User: The target is a head decoration protein from Lactobacillaceae.

Target sequence: MIETFGGTTQVLGNVMNKVAFPVQLNDAGITADANGKKIIPAGTPVGGAVDALQDETAVLGKVDDETAQGILEHDVDVTSGQGNGTLIVWGFVNELRIKDVTISDAVKTALKGRVTFIKRNPM

Starting binder: HDEDDSDEAERRRRRRMYRRIIRFFIEGMEAMRDAVEDGDLDEEELERAYEALMEMFYELAEKNGFEDDESAKKFERYMERMFEMILEILEKKQ

The two are predicted to dock like this:
């Protein structure tokens, strides 16, 4: 069951627990949709050369490789070139509730089990 | 002294980073306990999550020069004690 409040899709269902930080997201690799909006979907792995845990001014982008630092908790609008997001860096994520994003083996390796992807029935 | 201003800014940055690191790991331990209390984890999942959290702690401590600090060692012992308590909760639920 997916609920949307205020137009934001939440990938972490009930019973999920995490550690997350506010971060800035760029629009690298994000294609505008039919309405001209650039949206990074919830569940998308993000990263960059600067470690967000080390540097609160870090700006991260969509990645699909070993540079992933975590995954987005909510959709982020980056139409203007940059947007505010929430980065899950450690916790338990129900992989069955991530609809728009496939989490690659490279990303799972990069996160080193810090983000535990579990598969159980939604409540 | 320009160097004095730079040194003070660096000390301020290090204190903020230390606080972020400590808060991060307290929140991680609390999340682990809550997940166990909710019945969401088996023992293998809990151990794997704890190992990953501790690896992150050691990486951040090394990267920021906190490895040998007495407060970092005290905090490590606190985390170990918290994990033992979480394991006891899990055992009682099984």
């Amino acid at each position: 069951m997916i609920e949307t409040f205020g137009g934001t899709t939440q990938v972490l269902g009930n019973v999920m627990n995490k550690v997350a930080f506010p971060v800035q997201l760029n629009d690298a690799g994000i294609t505008a949709d039919a309405n001209g909006k650039k949206i990074i979907p919830a569940g998308t792995p993000v990263g960059g050369a600067v470690d967000a845990l080390q540097d609160e001014t870090a700006v991260l982008g969509k990645v699909d490789d070993e540079t992933a630092q975590g995954i987005l908790e909510h959709d982020v609008d980056v139409t203007s070139g940059q947007g505010n997001g929430t980065l899950i860096v450690w916790g338990f994520v129900n992989e069955l509730r991530i609809k728009d994003v496939t989490i690659s083996d490279a990303v799972k390796t990069a996160l080193k089990g810090r983000v535990t992807f579990i598969k159980r029935n939604p409540m | 002294h320009d160097e004095d201003d730079s040194d003070e800014a660096e000390r301020r940055r290090r204190r903020r980073m230390y606080r972020r690191i400590i808060r991060f790991f307290i929140e991680g331990m609390e999340a682990m306990r809550d997940a166990v209390e909710d019945g969401d984890l088996d023992e293998e999942e809990l151990e794997r999550a704890y190992e990953a959290l501790m690896e992150m702690f050691y990486e951040l401590a090394e990267k920021n020069g906190f490895e040998d600090d007495e407060s970092a060692k005290k905090f490590e012992r606190y985390m170990e004690r918290m994990f033992e308590m979480i394991l006891e909760i899990l055992e009682k639920k099984q």

All structures and binding effects here come from computation, not measurement.

Weaker or stronger: the binder with E27M+A35N+L53W?

Expert: Weaker, by prediction. In the parent, binder Glu27, Ala35 and Leu53 rest against target Val19, Phe92 and Trp90, respectively. A bulky tryptophan or polar asparagine may fit poorly by those aromatic rings, but the new design has no reliable pose to check.

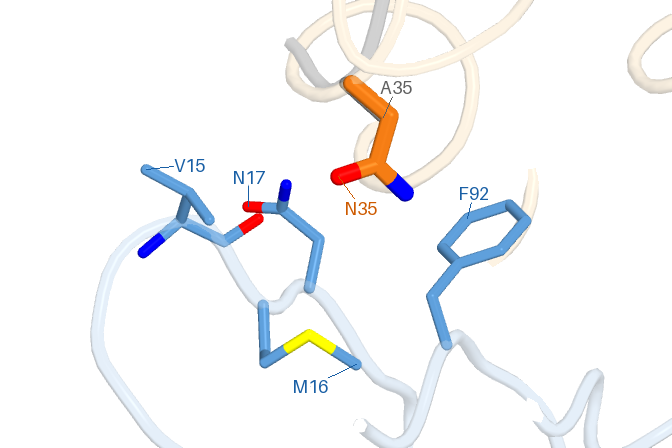
A35N overlaid on the parent's pose near target Asn17 and Phe92, with the old side chain gray, the new one orange and target residues blue. Each close-up shows one of several predicted models, with close polar atoms joined by dashes; the text goes by what most predictions agree on, which may be fewer bonds.

User: Evaluate R20L: better binder, worse binder, or equivalent?

Expert: About equivalent in the model. Binder Arg20, on helix 1, touches target Phe21 and hydrogen-bonds to the backbone of target Ala52 and Leu53. Leucine cannot make those bonds, and its placement is uncertain, so the tie is unexplained. The parent stays.

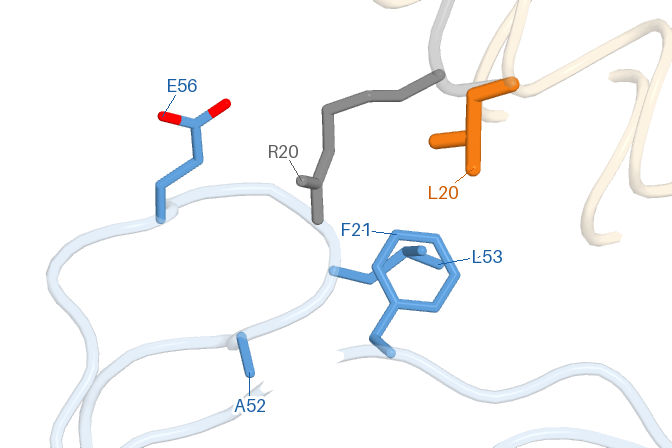
R20L near target Phe21, Ala52, Leu53 and Glu56.

User: Does A31Y+M32I+M56E help or hurt?

Expert: It is predicted to hurt. Binder Ala31 sits against target Asn17, while binder Met32 and Met56 both meet target Trp90. No dependable pose emerges, though glutamate could be costly where a nonpolar chain covered that ring.

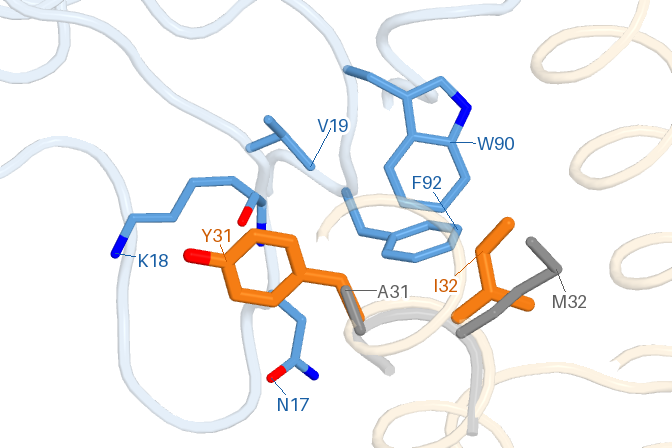
A31Y and M32I overlaid on the parent's pose near target Asn17, Trp90 and Phe92.

User: What happens to binding with R13L+F24Y+E55Y?

Expert: It probably deteriorates. Binder Arg13 and Glu55 have no steady contacts, whereas binder Phe24 lies against target Val19, Leu53, Val89 and Trp90. Tyrosine's hydroxyl may suit that greasy patch badly, but the pose is unresolved.

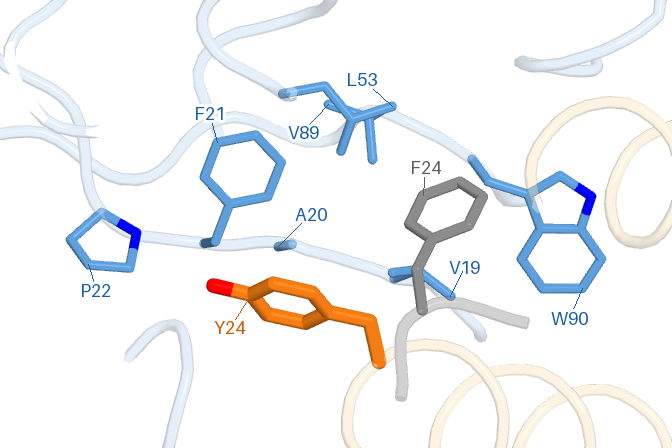
F24Y near target Val19, Leu53, Val89 and Trp90.

User: Would you keep L41I+L60F+K63S or drop it?

Expert: Drop it; predicted binding suffers. Binder Leu41, in the loop, touches target Phe92, and binder Leu60 and Lys63, on helix 2, touch target Leu53 and Gln54. Without a trustworthy new pose, the cause remains open.

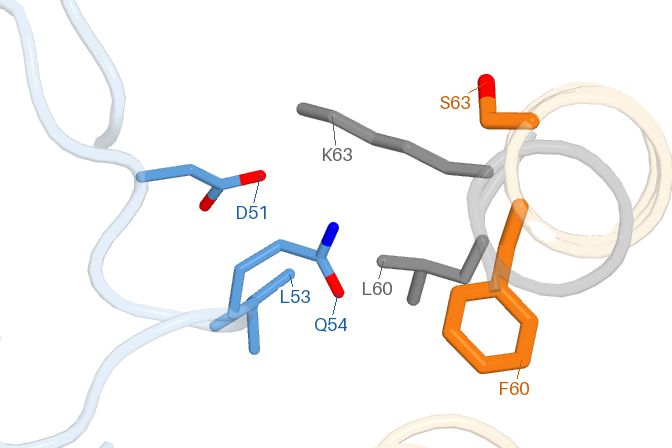
L60F and K63S overlaid on the parent's pose near target Asp51, Leu53 and Gln54.

User: Weaker or stronger with A52L?

Expert: Weaker, the model says. Binder Ala52 nestles against target Gly113 and Arg114. Leucine cannot be placed with confidence, but the result suggests little spare room beside that loop.

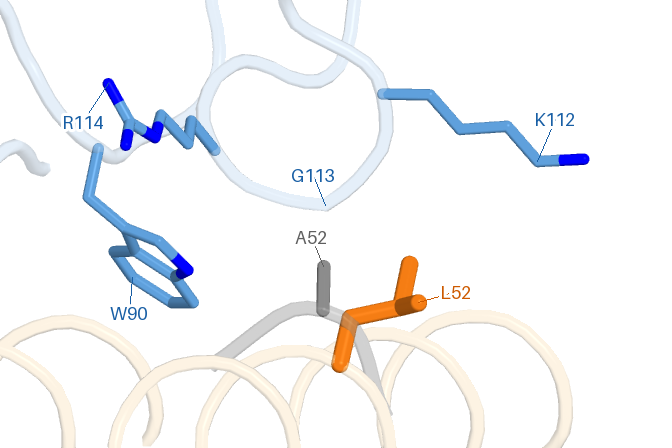
A52L near target Gly113 and Arg114.

User: Is R16N+L41K+K63H better, worse, or equivalent?

Expert: A worse binder, as computed. Asparagine cannot keep binder Arg16's salt bridge to target Glu56, lysine brings charge to the contact with target Phe92, and histidine replaces the lysine touching target Gln54. Any could matter, and the pose is uncertain.

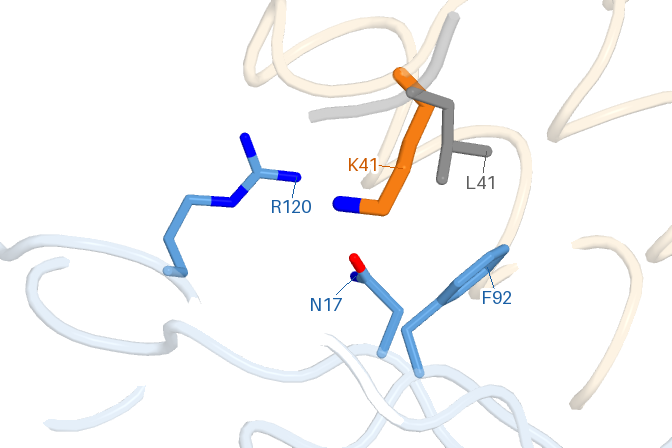
L41K near target Asn17, Phe92 and Arg120.

User: Does A49V help or hurt?

Expert: Neither, by prediction, so the parent stays. Binder Ala49 lies against target Trp90 and Phe92 and hydrogen-bonds to Trp90 through its backbone. Valine could retain such a bond, though no firm pose confirms it.

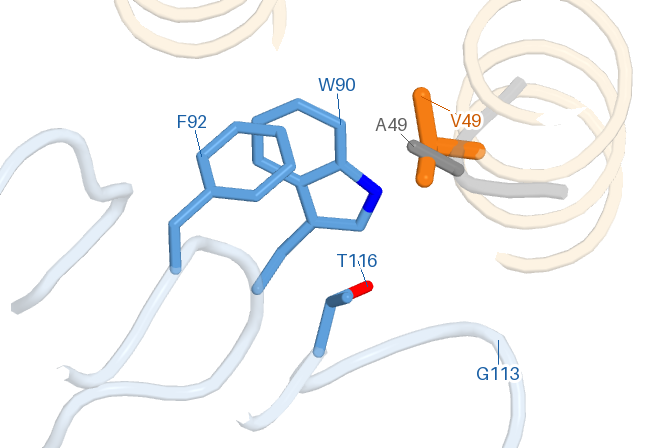
A49V near target Trp90 and Phe92.

User: What happens with R20Q+A52M+E55A?

Expert: Binding probably deteriorates. Binder Glu55 has no steady contact to lose, but glutamine shortens the reach of binder position 20, and methionine may crowd target Gly113 and Arg114. That fits A52L, although the new contacts are unknown.

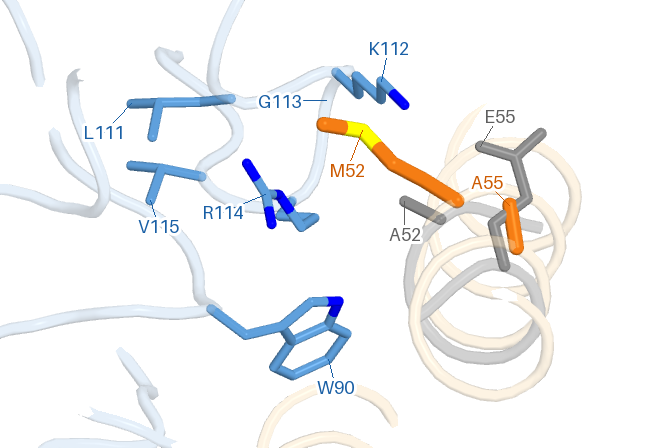
A52M and E55A overlaid on the parent's pose near target Lys112, Gly113 and Arg114.

User: Keep or drop R13T+R20Q+A31I?

Expert: Drop it; binding is expected to suffer. Binder Arg13 has no regular partner, Arg20's bonds to the target backbone are at risk, and isoleucine adds bulk by target Asn17. No convincing pose separates these effects.

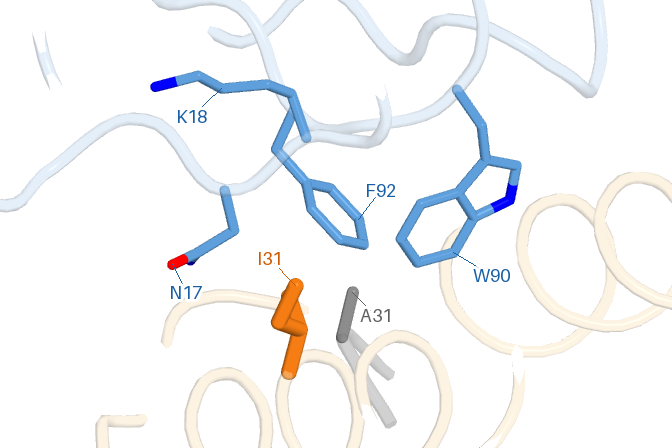
A31I near target Asn17, Trp90 and Phe92.

User: Weaker or stronger with F24L?

Expert: Much stronger in the prediction, making this the new parent. Binder Leu24 keeps the contact with target Val19 but gives up target Leu53, Val89 and Trp90. Meanwhile, binder Arg23 gains target Phe21 and a hydrogen bond to the target's Ala20 backbone, and binder Met32 reaches target Phe92. The smaller side chain may let the helix settle better.

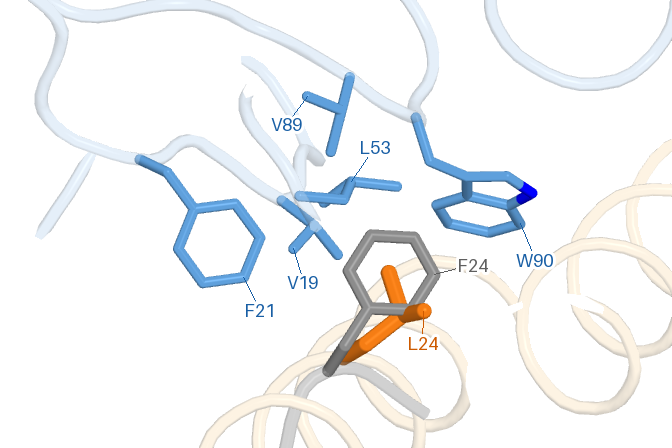
F24L near target Val19, Phe21, Leu53, Val89 and Trp90.

User: Evaluate L24T+A31V+A49L: better, worse, or equivalent?

Expert: Far worse, as modelled, with no reliable pose. Threonine offers target Val19 less nonpolar surface, while both binder alanines grow, beside target Asn17 and target Trp90 and Phe92. Lost packing and crowding are both plausible.

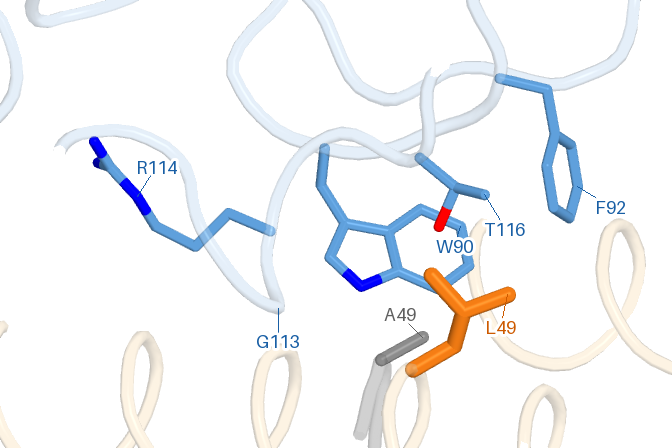
A49L near target Trp90 and Phe92.

User: Does E27L+M32D+A52L help or hurt?

Expert: It hurts badly in the prediction. Binder Glu27 only grazes target Val19, but aspartate puts charge where binder Met32 meets target Trp90 and Phe92, and A52L has already fared poorly alone. The new arrangement is uncertain.

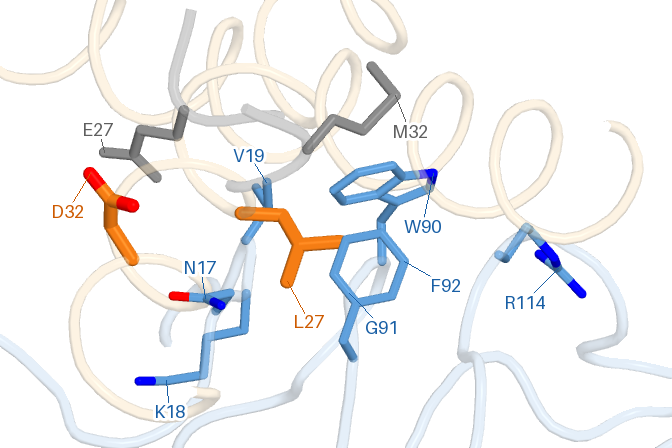
M32D and E27L overlaid on the parent's pose near target Val19, Trp90 and Phe92.

User: What happens with M17Q+L60Q+N64G?

Expert: Binding probably improves, and this becomes the parent. Binder Gln60 retains leucine's packing against target Leu53 and Gln54 and adds hydrogen bonds to target Asp51 and Gln54. Binder Gln17 touches Gln54 as methionine did, while Gly64 loses asparagine's bond to it. Binder Leu24 gains target Phe21, though the contacts Arg23 and Met32 had gained disappear. An amide seems suited to this polar loop, but no edit is isolated.

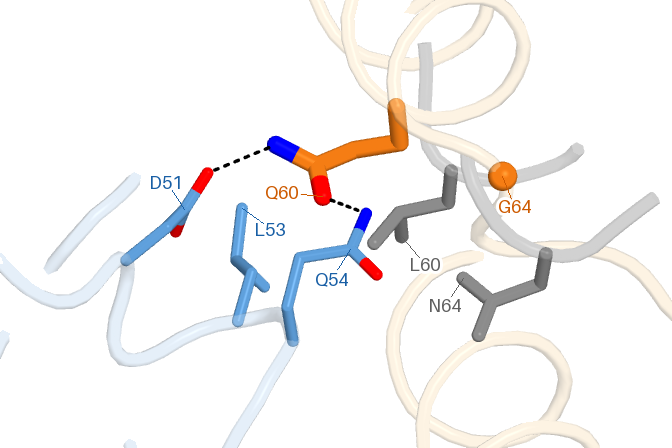
L60Q and N64G near target Asp51, Leu53 and Gln54.

User: Keep or drop R20K+L53N+E55Q?

Expert: Drop it; computed binding suffers greatly. Lysine has fewer hydrogen-bonding options than binder Arg20 for the target's Ala52 and Leu53 backbone, and asparagine replaces a nonpolar contact with target Trp90. Binder Glu55 merely brushes target Lys112 and Arg114. With the pose unsettled, blame is hard to assign.

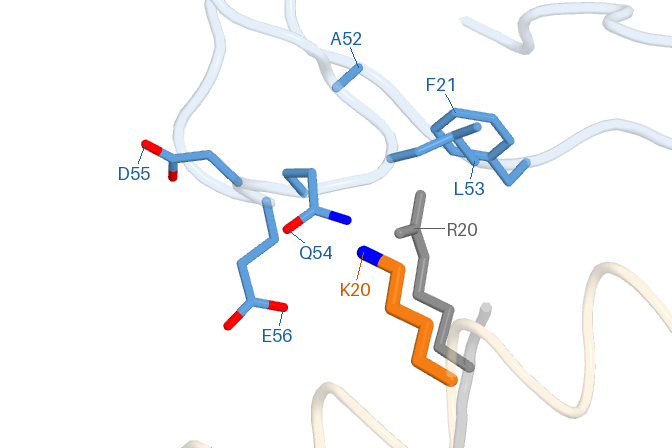
R20K near target Ala52, Leu53 and Glu56.

User: Weaker or stronger with R16M+L41V+Q60K?

Expert: Predicted to be much weaker. Binder Met16 loses the salt bridge to target Glu56, while binder Val41 still touches target Phe92. Binder Lys60 forms a salt bridge with target Asp51 but abandons target Gln54. The new charge pair apparently cannot offset the losses.

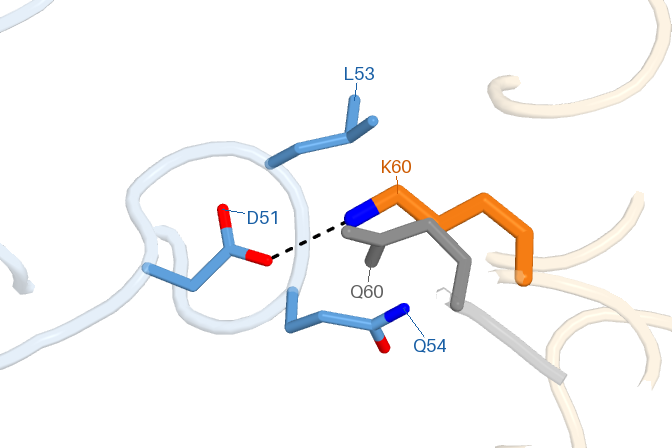
Q60K near target Asp51, Leu53 and Gln54.

User: Is M56F better, worse, or equivalent?

Expert: Far worse in the model. Binder Met56 spans target Leu53, Trp90 and Arg114; phenylalanine picks up target Val89 but loses Trp90. Contacts appear elsewhere, including binder Leu24 with target Leu53, yet a rigid ring seems a poor substitute for this flexible chain.

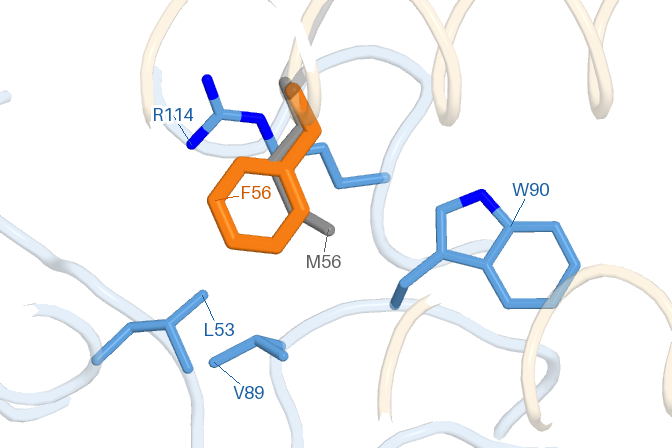
M56F near target Leu53, Val89, Trp90 and Arg114.

User: Does E27R+M32L+A35M help or hurt?

Expert: It is predicted to help, and becomes the parent. Binder Arg27 skims target Val19 as glutamate did, and binder Leu32 preserves the contact with target Trp90. Where binder Ala35 scarcely reached target Asn17, methionine lies against both Asn17 and Phe92. That added packing may explain the gain, though the edits come together.

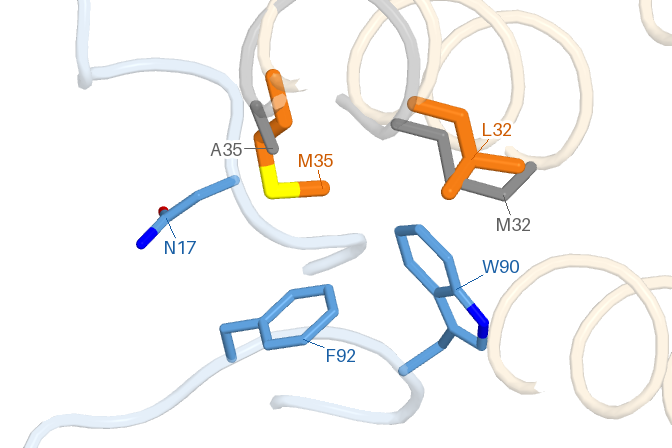
A35M and M32L near target Asn17, Trp90 and Phe92.

User: What happens with A31V+E45M+M56F?

Expert: Binding probably deteriorates. Binder Val31 keeps alanine's contacts with target Asn17 and Trp90, and binder Met45 reaches target Phe92, which glutamate did not. However, binder Phe56 again loses Trp90, and binder Gln17 loses target Asp55 and Glu56. M56F is the likeliest cause, given its result alone.

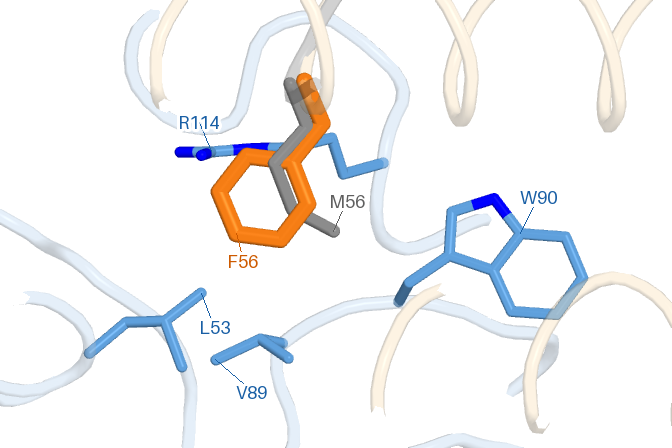
M56F beside target Leu53, Val89, Trp90 and Arg114.

User: Which design is best overall, and what does this target want?

Expert: The best carries M17Q+F24L+E27R+M32L+A35M+L60Q+N64G. It is predicted to bind far better than the start, with a confidently modelled interface.

Final binder: HDEDDSDEAERRRRRRQYRRIIRLFIRGMEALRDMVEDGDLDEEELERAYEALMEMFYEQAEKGGFEDDESAKKFERYMERMFEMILEILEKKQ

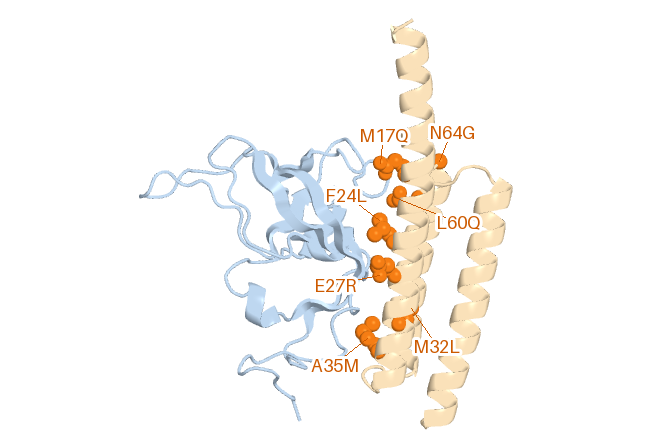
The final complex, with the target pale blue, the binder pale orange and side chains that differ from the start as orange spheres.

The predictions favor nonaromatic, nonpolar side chains over the target's strands: binder Leu24 on target Val19 and Phe21, binder Leu32, Leu53 and Met56 on target Trp90, and binder Met35 and Leu41 on target Phe92. Alanine suits binder positions 31, 49 and 52, although valine appears tolerated at 49.

At the target's loops, they favor polar partners. Binder Gln17 and Arg20 hydrogen-bond to the target backbone, and binder Gln60 to target Asp51 and Gln54. Binder Arg13 pairs with target Asp55, binder Lys63 with target Asp51, and binder Glu59 with target Lys112 and Arg114, though these salt bridges are not tested individually.

The clearest things to avoid in the binder are phenylalanine at 24 or 56 and bulk at 52. Charged or polar replacements facing target Trp90 also look unfavorable, though that evidence comes only from combined edits.